The surface this binder covers is a largely helical face of NADH dehydrogenase from an unclassified Candidatus Gracilibacteria, where aromatic rings lie among positively charged side chains. A 93-residue minibinder rests two helices against it. All the structures here are computed, as is every verdict on whether binding rises, falls or holds.

Our target sequence: MQKIIKVCTGKRCSEKFSGYIIKRLEADKKFYHYDENIKIEPSACMGRCENGPNVNFDDEVIGQQNPIKSSEILRKKIEEWKKSN

Our starting binder: QNYFERLEKAKDKLMKADMEFLEKASKKYSPSEVDRLLKPFDKALDAFLNYLDDLKAYAKKGEEKEFMRLYNKAENKMDEAQMMIAELMAMLN

Here is the predicted structure of the unmutated complex.
Amino acid sequence: MQKIIKVCTGKRCSEKFSGYIIKRLEADKKFYHYDENIKIEPSACMGRCENGPNVNFDDEVIGQQNPIKSSEILRKKIEEWKKSN
Amino acid sequence: QNYFERLEKAKDKLMKADMEFLEKASKKYSPSEVDRLLKPFDKALDAFLNYLDDLKAYAKKGEEKEFMRLYNKAENKMDEAQMMIAELMAMLN
Repeated sequence: MQKIIKVCTGKRCSEKFSGYIIKRLEADKKFYHYDENIKIEPSACMGRCENGPNVNFDDEVIGQQNPIKSSEILRKKIEEWKKSN
Repeated sequence: QNYFERLEKAKDKLMKADMEFLEKASKKYSPSEVDRLLKPFDKALDAFLNYLDDLKAYAKKGEEKEFMRLYNKAENKMDEAQMMIAELMAMLN
């Protein structure tokens, strides 16, 4: 089952960070050999935009993201997901 | 104000350089080795981005003394990150 990562690209969530977050996560999933198991999508506002940018890591929304924070979370998630599979 | 312009330009350049190093280094090094090499730079960049966000919050309050303190901290981390990425890019040559 493919994991879905949604990156908020709404106006309230910074367009600059959202674009960089997407690019960093695309690189990370390939880099950790998990590319086919993850789909990264832009998303409309997820709520709590004042805590943005928000990223949904499958079923966990985490706010105040930047490319570095999101990359670290994804790495940990991939380790967890590999163990569950 | 112009205080943010310099920092915002540096932010964009640093994030682009991060992606460029990741792409180029992936052709030469394993994932774990690239992660290890990037870690100090990513840490400095994360700190810079955090300070920049704090500065935006303080600009709304108009508290000049605290704004300048945060500005100096952001500038220091910007300088650290710029130096680190330059060293990392030199390693690829």

Each mutant is built on the best design so far, which we call the baseline, and compared with it.

## Mutant 1

The L45A and L49E variant is thought to be less able to bind. On binder helix 2, L45 rests against target I68, and L49 against target F17 and N66. The mutant cannot be placed reliably; shrinking one leucine and charging the other plausibly weakens this greasy contact.

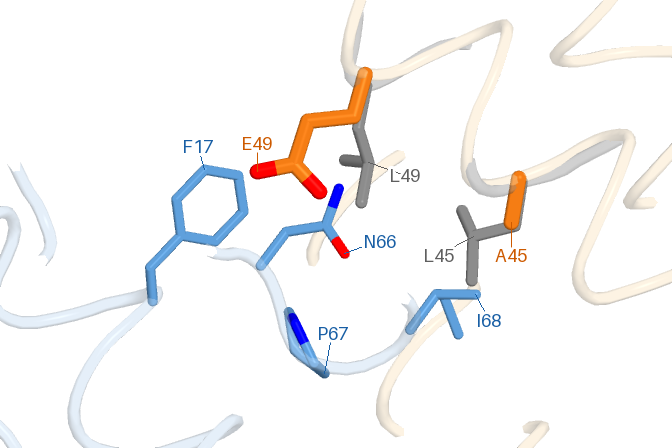
L45A and L49E, overlaid on the baseline pose near target F17, N66, P67 and I68, with old side chains gray, new ones orange and target residues blue. Only one of the repeated predictions is pictured each time, with dashes for its possible hydrogen bonds; the text counts only contacts that most of the models share.

## Mutant 2

D12N with D18E is predicted to destabilize the complex. On binder helix 1, D12 grazes target Y20 and D18 forms a salt bridge with target R24. Glutamate keeps that charge at a longer reach, but without a dependable pose, the loss goes unexplained.

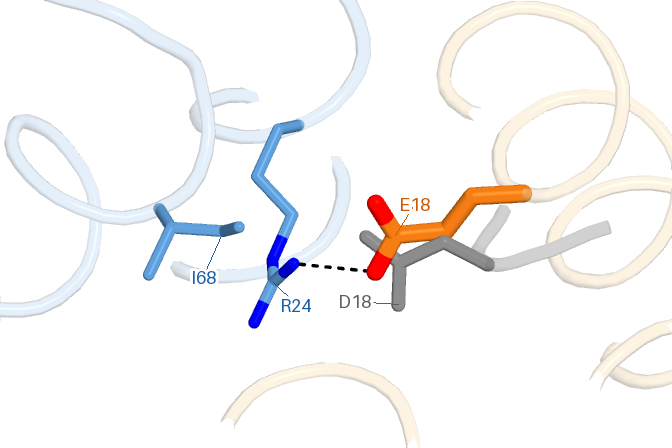
D18E beside target R24 and I68.

## Mutant 3

Per the model, M15L with L45W probably lowers affinity. Binder M15 nestles against target F17, Y20 and P67, while L45 meets target I68. Both replacements are hydrophobic, yet the docking becomes uncertain, perhaps because of tryptophan's bulk or leucine's shape.

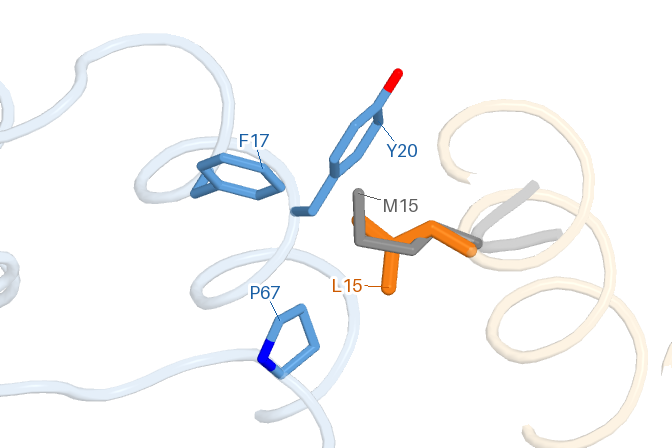
M15L beside target F17, Y20 and P67.

## Mutant 4

With M15I and L45I, predicted target engagement is comparable to the baseline. Binder I15 loses target F17 but keeps Y20 and P67, and I45 still meets target I68. Medium-sized hydrophobic side chains apparently suffice here. We keep the baseline.

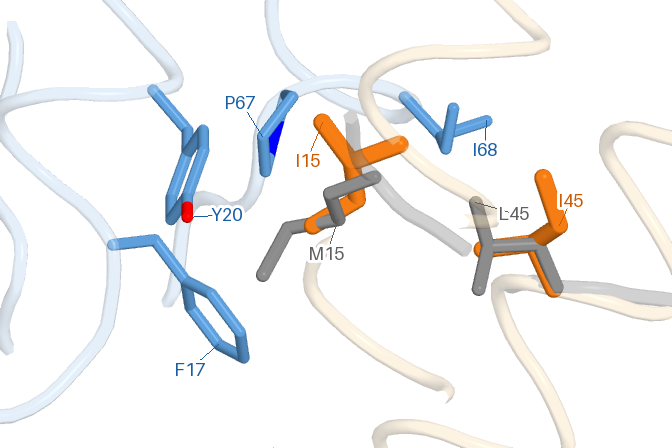
M15I and L45I among target F17, Y20, P67 and I68.

## Mutant 5

L22G and L38F are thought to leave the binder less able to bind. Binder L22 only brushes target R24, A27 and D28, and L38 makes no lasting contact. No clear pose emerges. Glycine may loosen helix 1, or phenylalanine may crowd its neighbors.

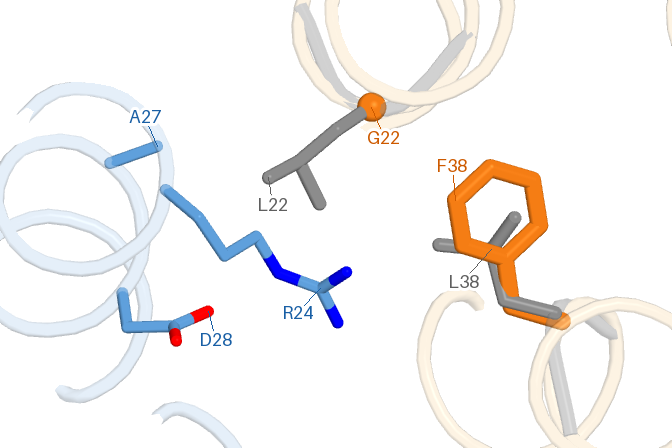
L22G and L38F, overlaid on the baseline pose near target R24, A27 and D28.

## Mutant 6

For D46N with L49P, the computed outcome is a less stable complex. Binder D46 hydrogen-bonds to target N66, leans on I68 and pairs with K69, close to where binder L49 sits. The mutant's placement is uncertain. Asparagine drops the charge, and proline probably distorts helix 2.

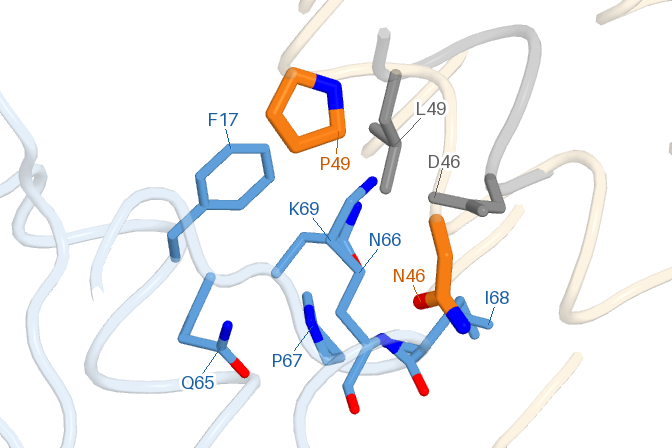
D46N and L49P, overlaid on the baseline pose near target F17 and Q65 through K69.

## Mutant 7

Per the model, D46N with L49W probably leaves affinity about the same. Binder N46 still hydrogen-bonds to target N66 and touches I68 and K69, but the salt bridge is gone. The broad W49 ring adds target P67 to F17 and N66, perhaps offsetting that loss. The baseline stands, and proline now looks the likelier culprit in the previous mutant.

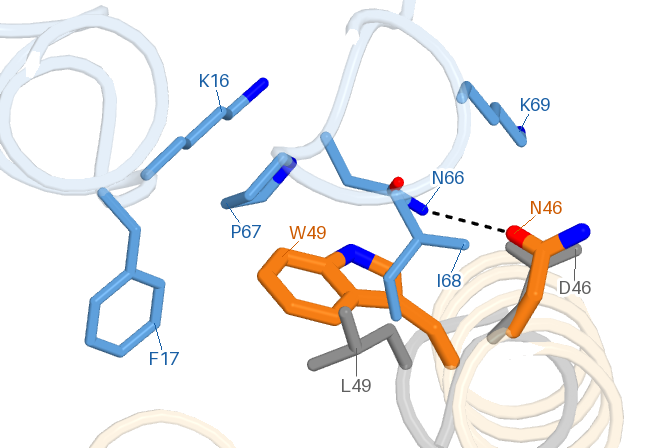
D46N and L49W among target K16, F17 and N66 through K69.

## Mutant 8

D12E and M15Q reduce predicted engagement. Binder D12 hardly reaches target Y20, whereas M15 lies against target F17, Y20 and P67. We get no trustworthy pose, but polar glutamine may suit those rings less well than methionine or isoleucine.

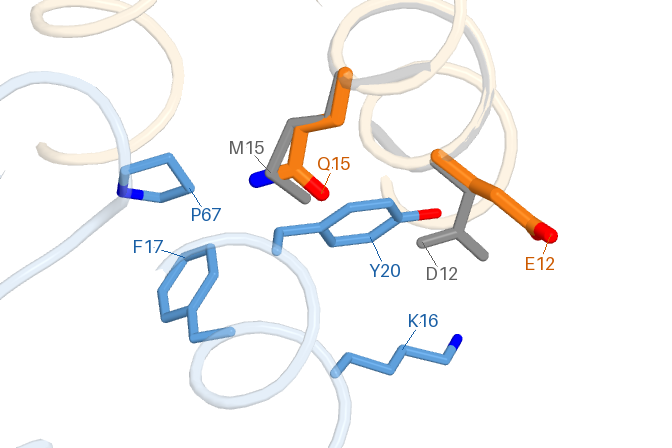
D12E and M15Q, overlaid on the baseline pose near target K16, F17, Y20 and P67.

## Mutant 9

The D12F and D46F variant is expected to bind less well. Binder D12 only skims target Y20, but D46 has polar bonds to target N66 and K69 that phenylalanine cannot make. That is a possible cause, though the new arrangement is unresolved.

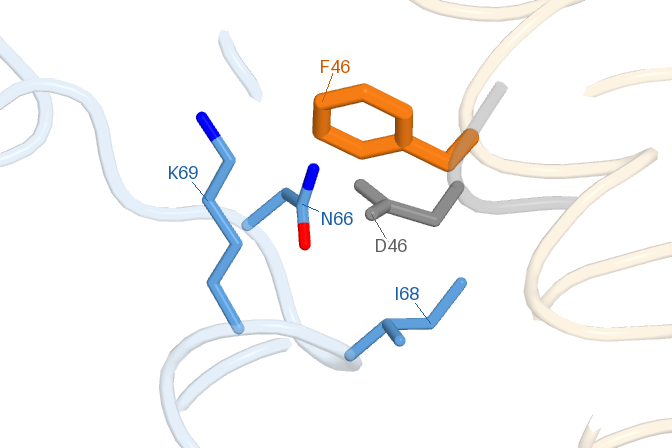
D46F beside target N66, I68 and K69.

## Mutant 10

L49M with D53S is predicted to destabilize the complex. Binder L49 touches target F17 and N66, with D53 at the fringe of F17. The mutant has no convincing pose, and the old contacts do not explain why such modest substitutions hurt.

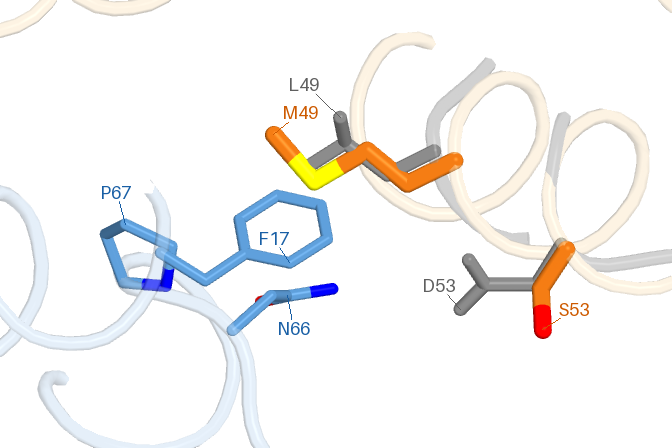
L49M and D53S near target F17, N66 and P67.

## Mutant 11

Per the model, M19L with L49W probably boosts affinity. On helix 1, binder L19 keeps methionine's contacts with target K23 and R24 and adds Y20, against which binder D12 now also settles. W49 again extends to target P67, this time with binder D46 intact. Broader packing plausibly helps, though neither substitution is tested alone. Both enter our new baseline.

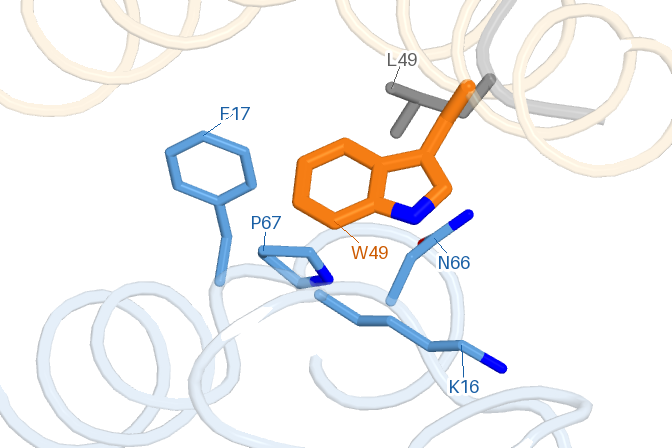
L49W beside target K16, F17, N66 and P67.

## Mutant 12

With L22F and P31G, predicted engagement falls far below the new baseline. There, binder L22 and P31 both press on the ring of target F31. The mutant cannot be docked with confidence; added bulk at one position and a missing side chain at the other may spoil that fit.

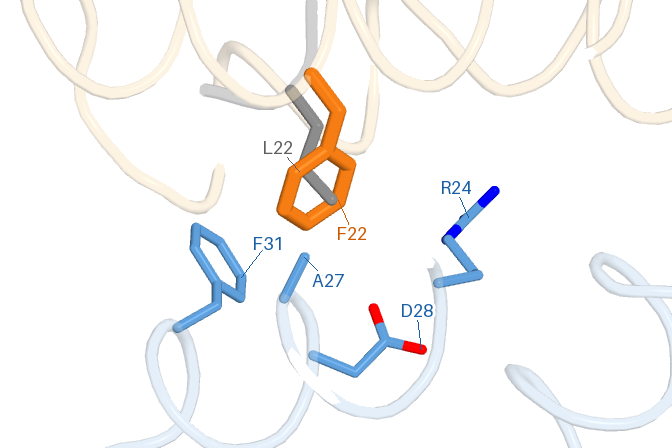
L22F beside target R24, A27, D28 and F31.

## Mutant 13

The L45V and D46I variant is thought to be a weaker binder. V45 loses leucine's light touch on target I68. Binder I46 keeps I68 but gives up the bonds to target N66 and K69, a likely cost. Binder P31 gains target Y32, while D12, K16 and L19 all leave target Y20.

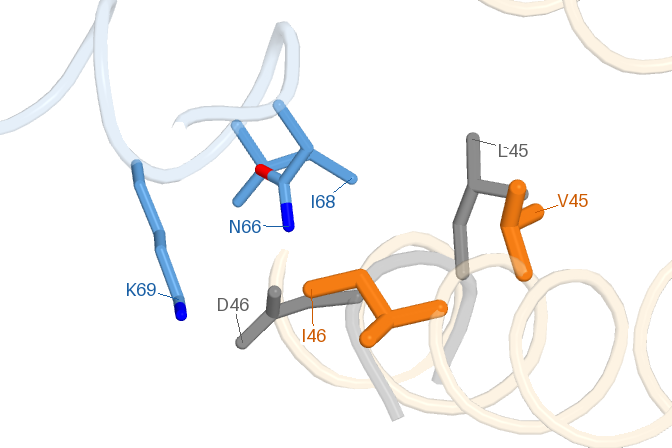
L45V and D46I near target N66, I68 and K69.

## Mutant 14

For L38F with D46T, the computed outcome is a much less stable complex, with no reliable pose. Binder L38 only grazes target R24, while D46 links target N66 and K69. Threonine is uncharged and a poor helix former, but L38F has accompanied a loss before, so either could be responsible.

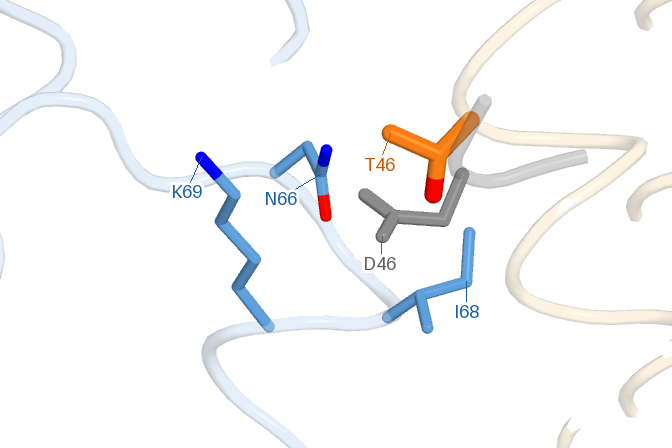
D46T beside target N66, I68 and K69.

## Mutant 15

Per the model, D18G with L22M probably lowers affinity. Glycine erases the binder's salt bridge from position 18 to target R24, and M22 trades target F31 for R24. Binder P31 gains target Y32, but K16 and L19 lose Y20, and L19 also loses K23. Helix 1 seems less firmly seated.

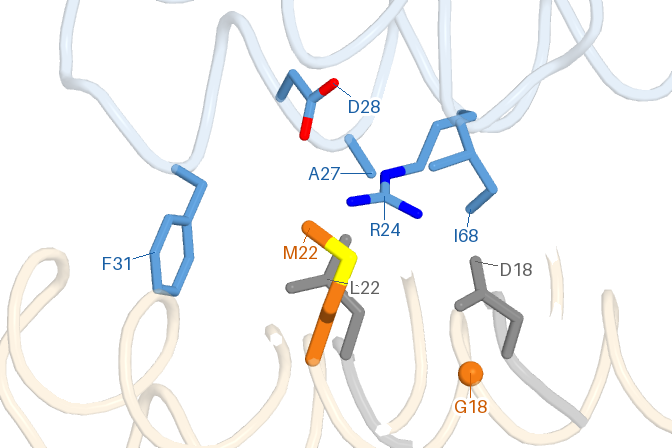
D18G and L22M near target R24, A27, D28, F31 and I68.

## Mutant 16

W49Y and N50D give predicted engagement much like the baseline's. Binder Y49 keeps target F17 and N66 but misses P67, while D50 turns a hydrogen bond with target K69 into a salt bridge. Binder D46 gains packing against K69, and binder K39 nears the like-charged target R75. Gains and losses may cancel, and the baseline stays.

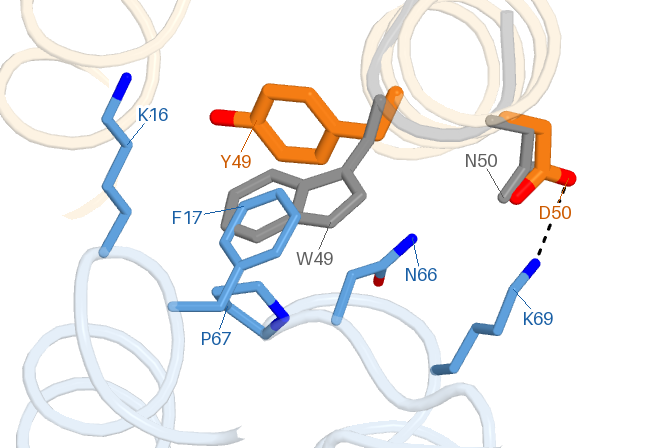
W49Y and N50D among target K16, F17, N66, P67 and K69.

## Mutant 17

The P31Q and D35L variant is thought to be far better able to bind. On helix 2, binder P31 touches only target F31; Q31 adds Y32 and a hydrogen bond to the F31 backbone. Binder L35 abandons aspartate's salt bridge with target R75 to lie against both rings. Covering this aromatic patch appears worth more than that charge pair. We carry both substitutions forward, unable to divide the credit.

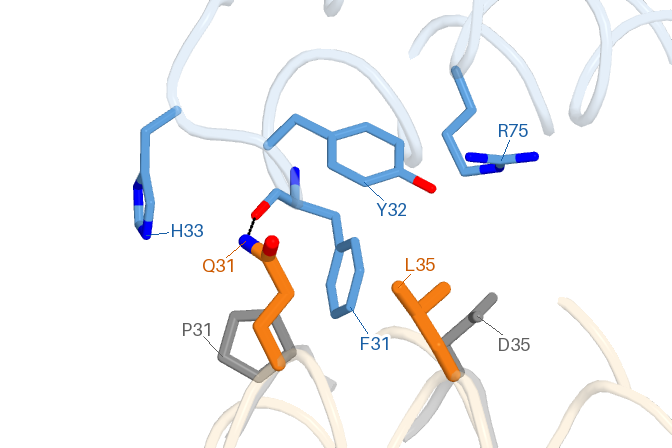
P31Q and D35L near target F31, Y32, H33 and R75.

## Mutant 18

K11A with L22R is predicted to destabilize the complex. Neither residue at binder position 11 holds a contact. L22 now lies against target R24, A27 and F31; arginine keeps F31 and pairs with target D28, but brings positive charge beside R24, probably unfavorably. Helix 1 contacts also reshuffle: binder M15 swaps target P67 for R24, and binder K16 loses target Y20.

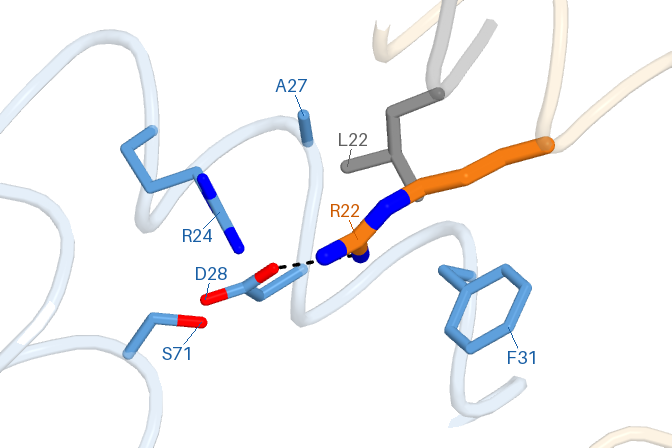
L22R among target R24, A27, D28, F31 and S71.

## Mutant 19

Per the model, L22R with D46N probably lowers affinity sharply. Binder R22 again sits by target R24, now without the D28 salt bridge. Binder N46 keeps target N66 and I68 but loses K69, and binder D12, K16 and L19 lose contacts with target Y20. D46N was tolerated when introduced with tryptophan, so repulsion and lost attraction may be compounding here.

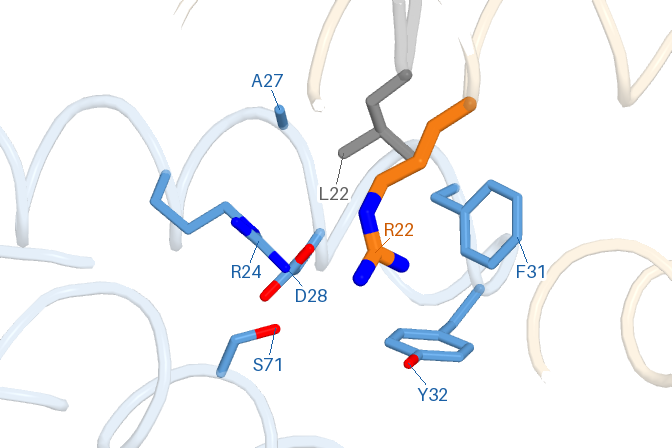
L22R among target R24, A27, D28, F31, Y32 and S71.

## The final design

The best design is mutant 17, carrying M19L, P31Q, D35L and L49W. Its interface is confidently modelled, and it is predicted to bind far better than the starting binder.

Its sequence: QNYFERLEKAKDKLMKADLEFLEKASKKYSQSEVLRLLKPFDKALDAFWNYLDDLKAYAKKGEEKEFMRLYNKAENKMDEAQMMIAELMAMLN

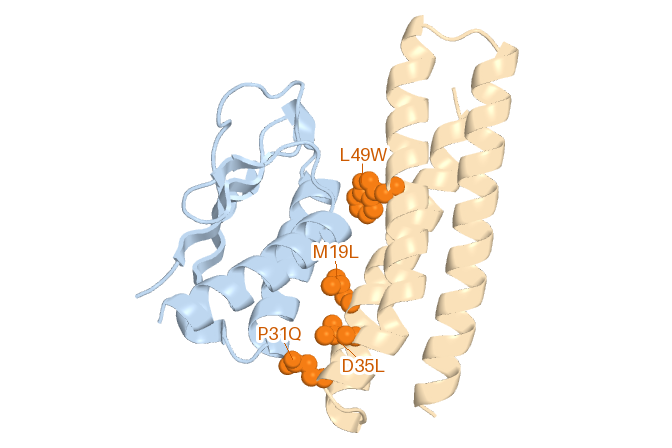
The whole final complex, with the target pale blue, the binder pale orange and side chains that differ from the start as orange spheres.

So what does this target want? The predictions favor covering its rings. Binder L22, S26, Q31, V34 and L35 gather around target F31 and Y32, with glutamine supplying a hydrogen bond to the target backbone. Medium-sized hydrophobic residues at binder 15 and 19 meet target Y20, helped by binder D12 and K16. Leucine or isoleucine at binder 45 suits target I68, and an aromatic at 49 suits target N66, with tryptophan also reaching P67.

They also favor acids facing the target's positive charges: binder D18 and D42 against R24, and D46 against K69, supported by asparagine or aspartate at 50.

What they disfavor is less certain, because substitutions come in pairs. Still, they argue against glycine or proline in the middle of these helices, arginine at binder 22 beside target R24, phenylalanine at 38, and replacing D46 with a side chain that cannot keep its polar bonds.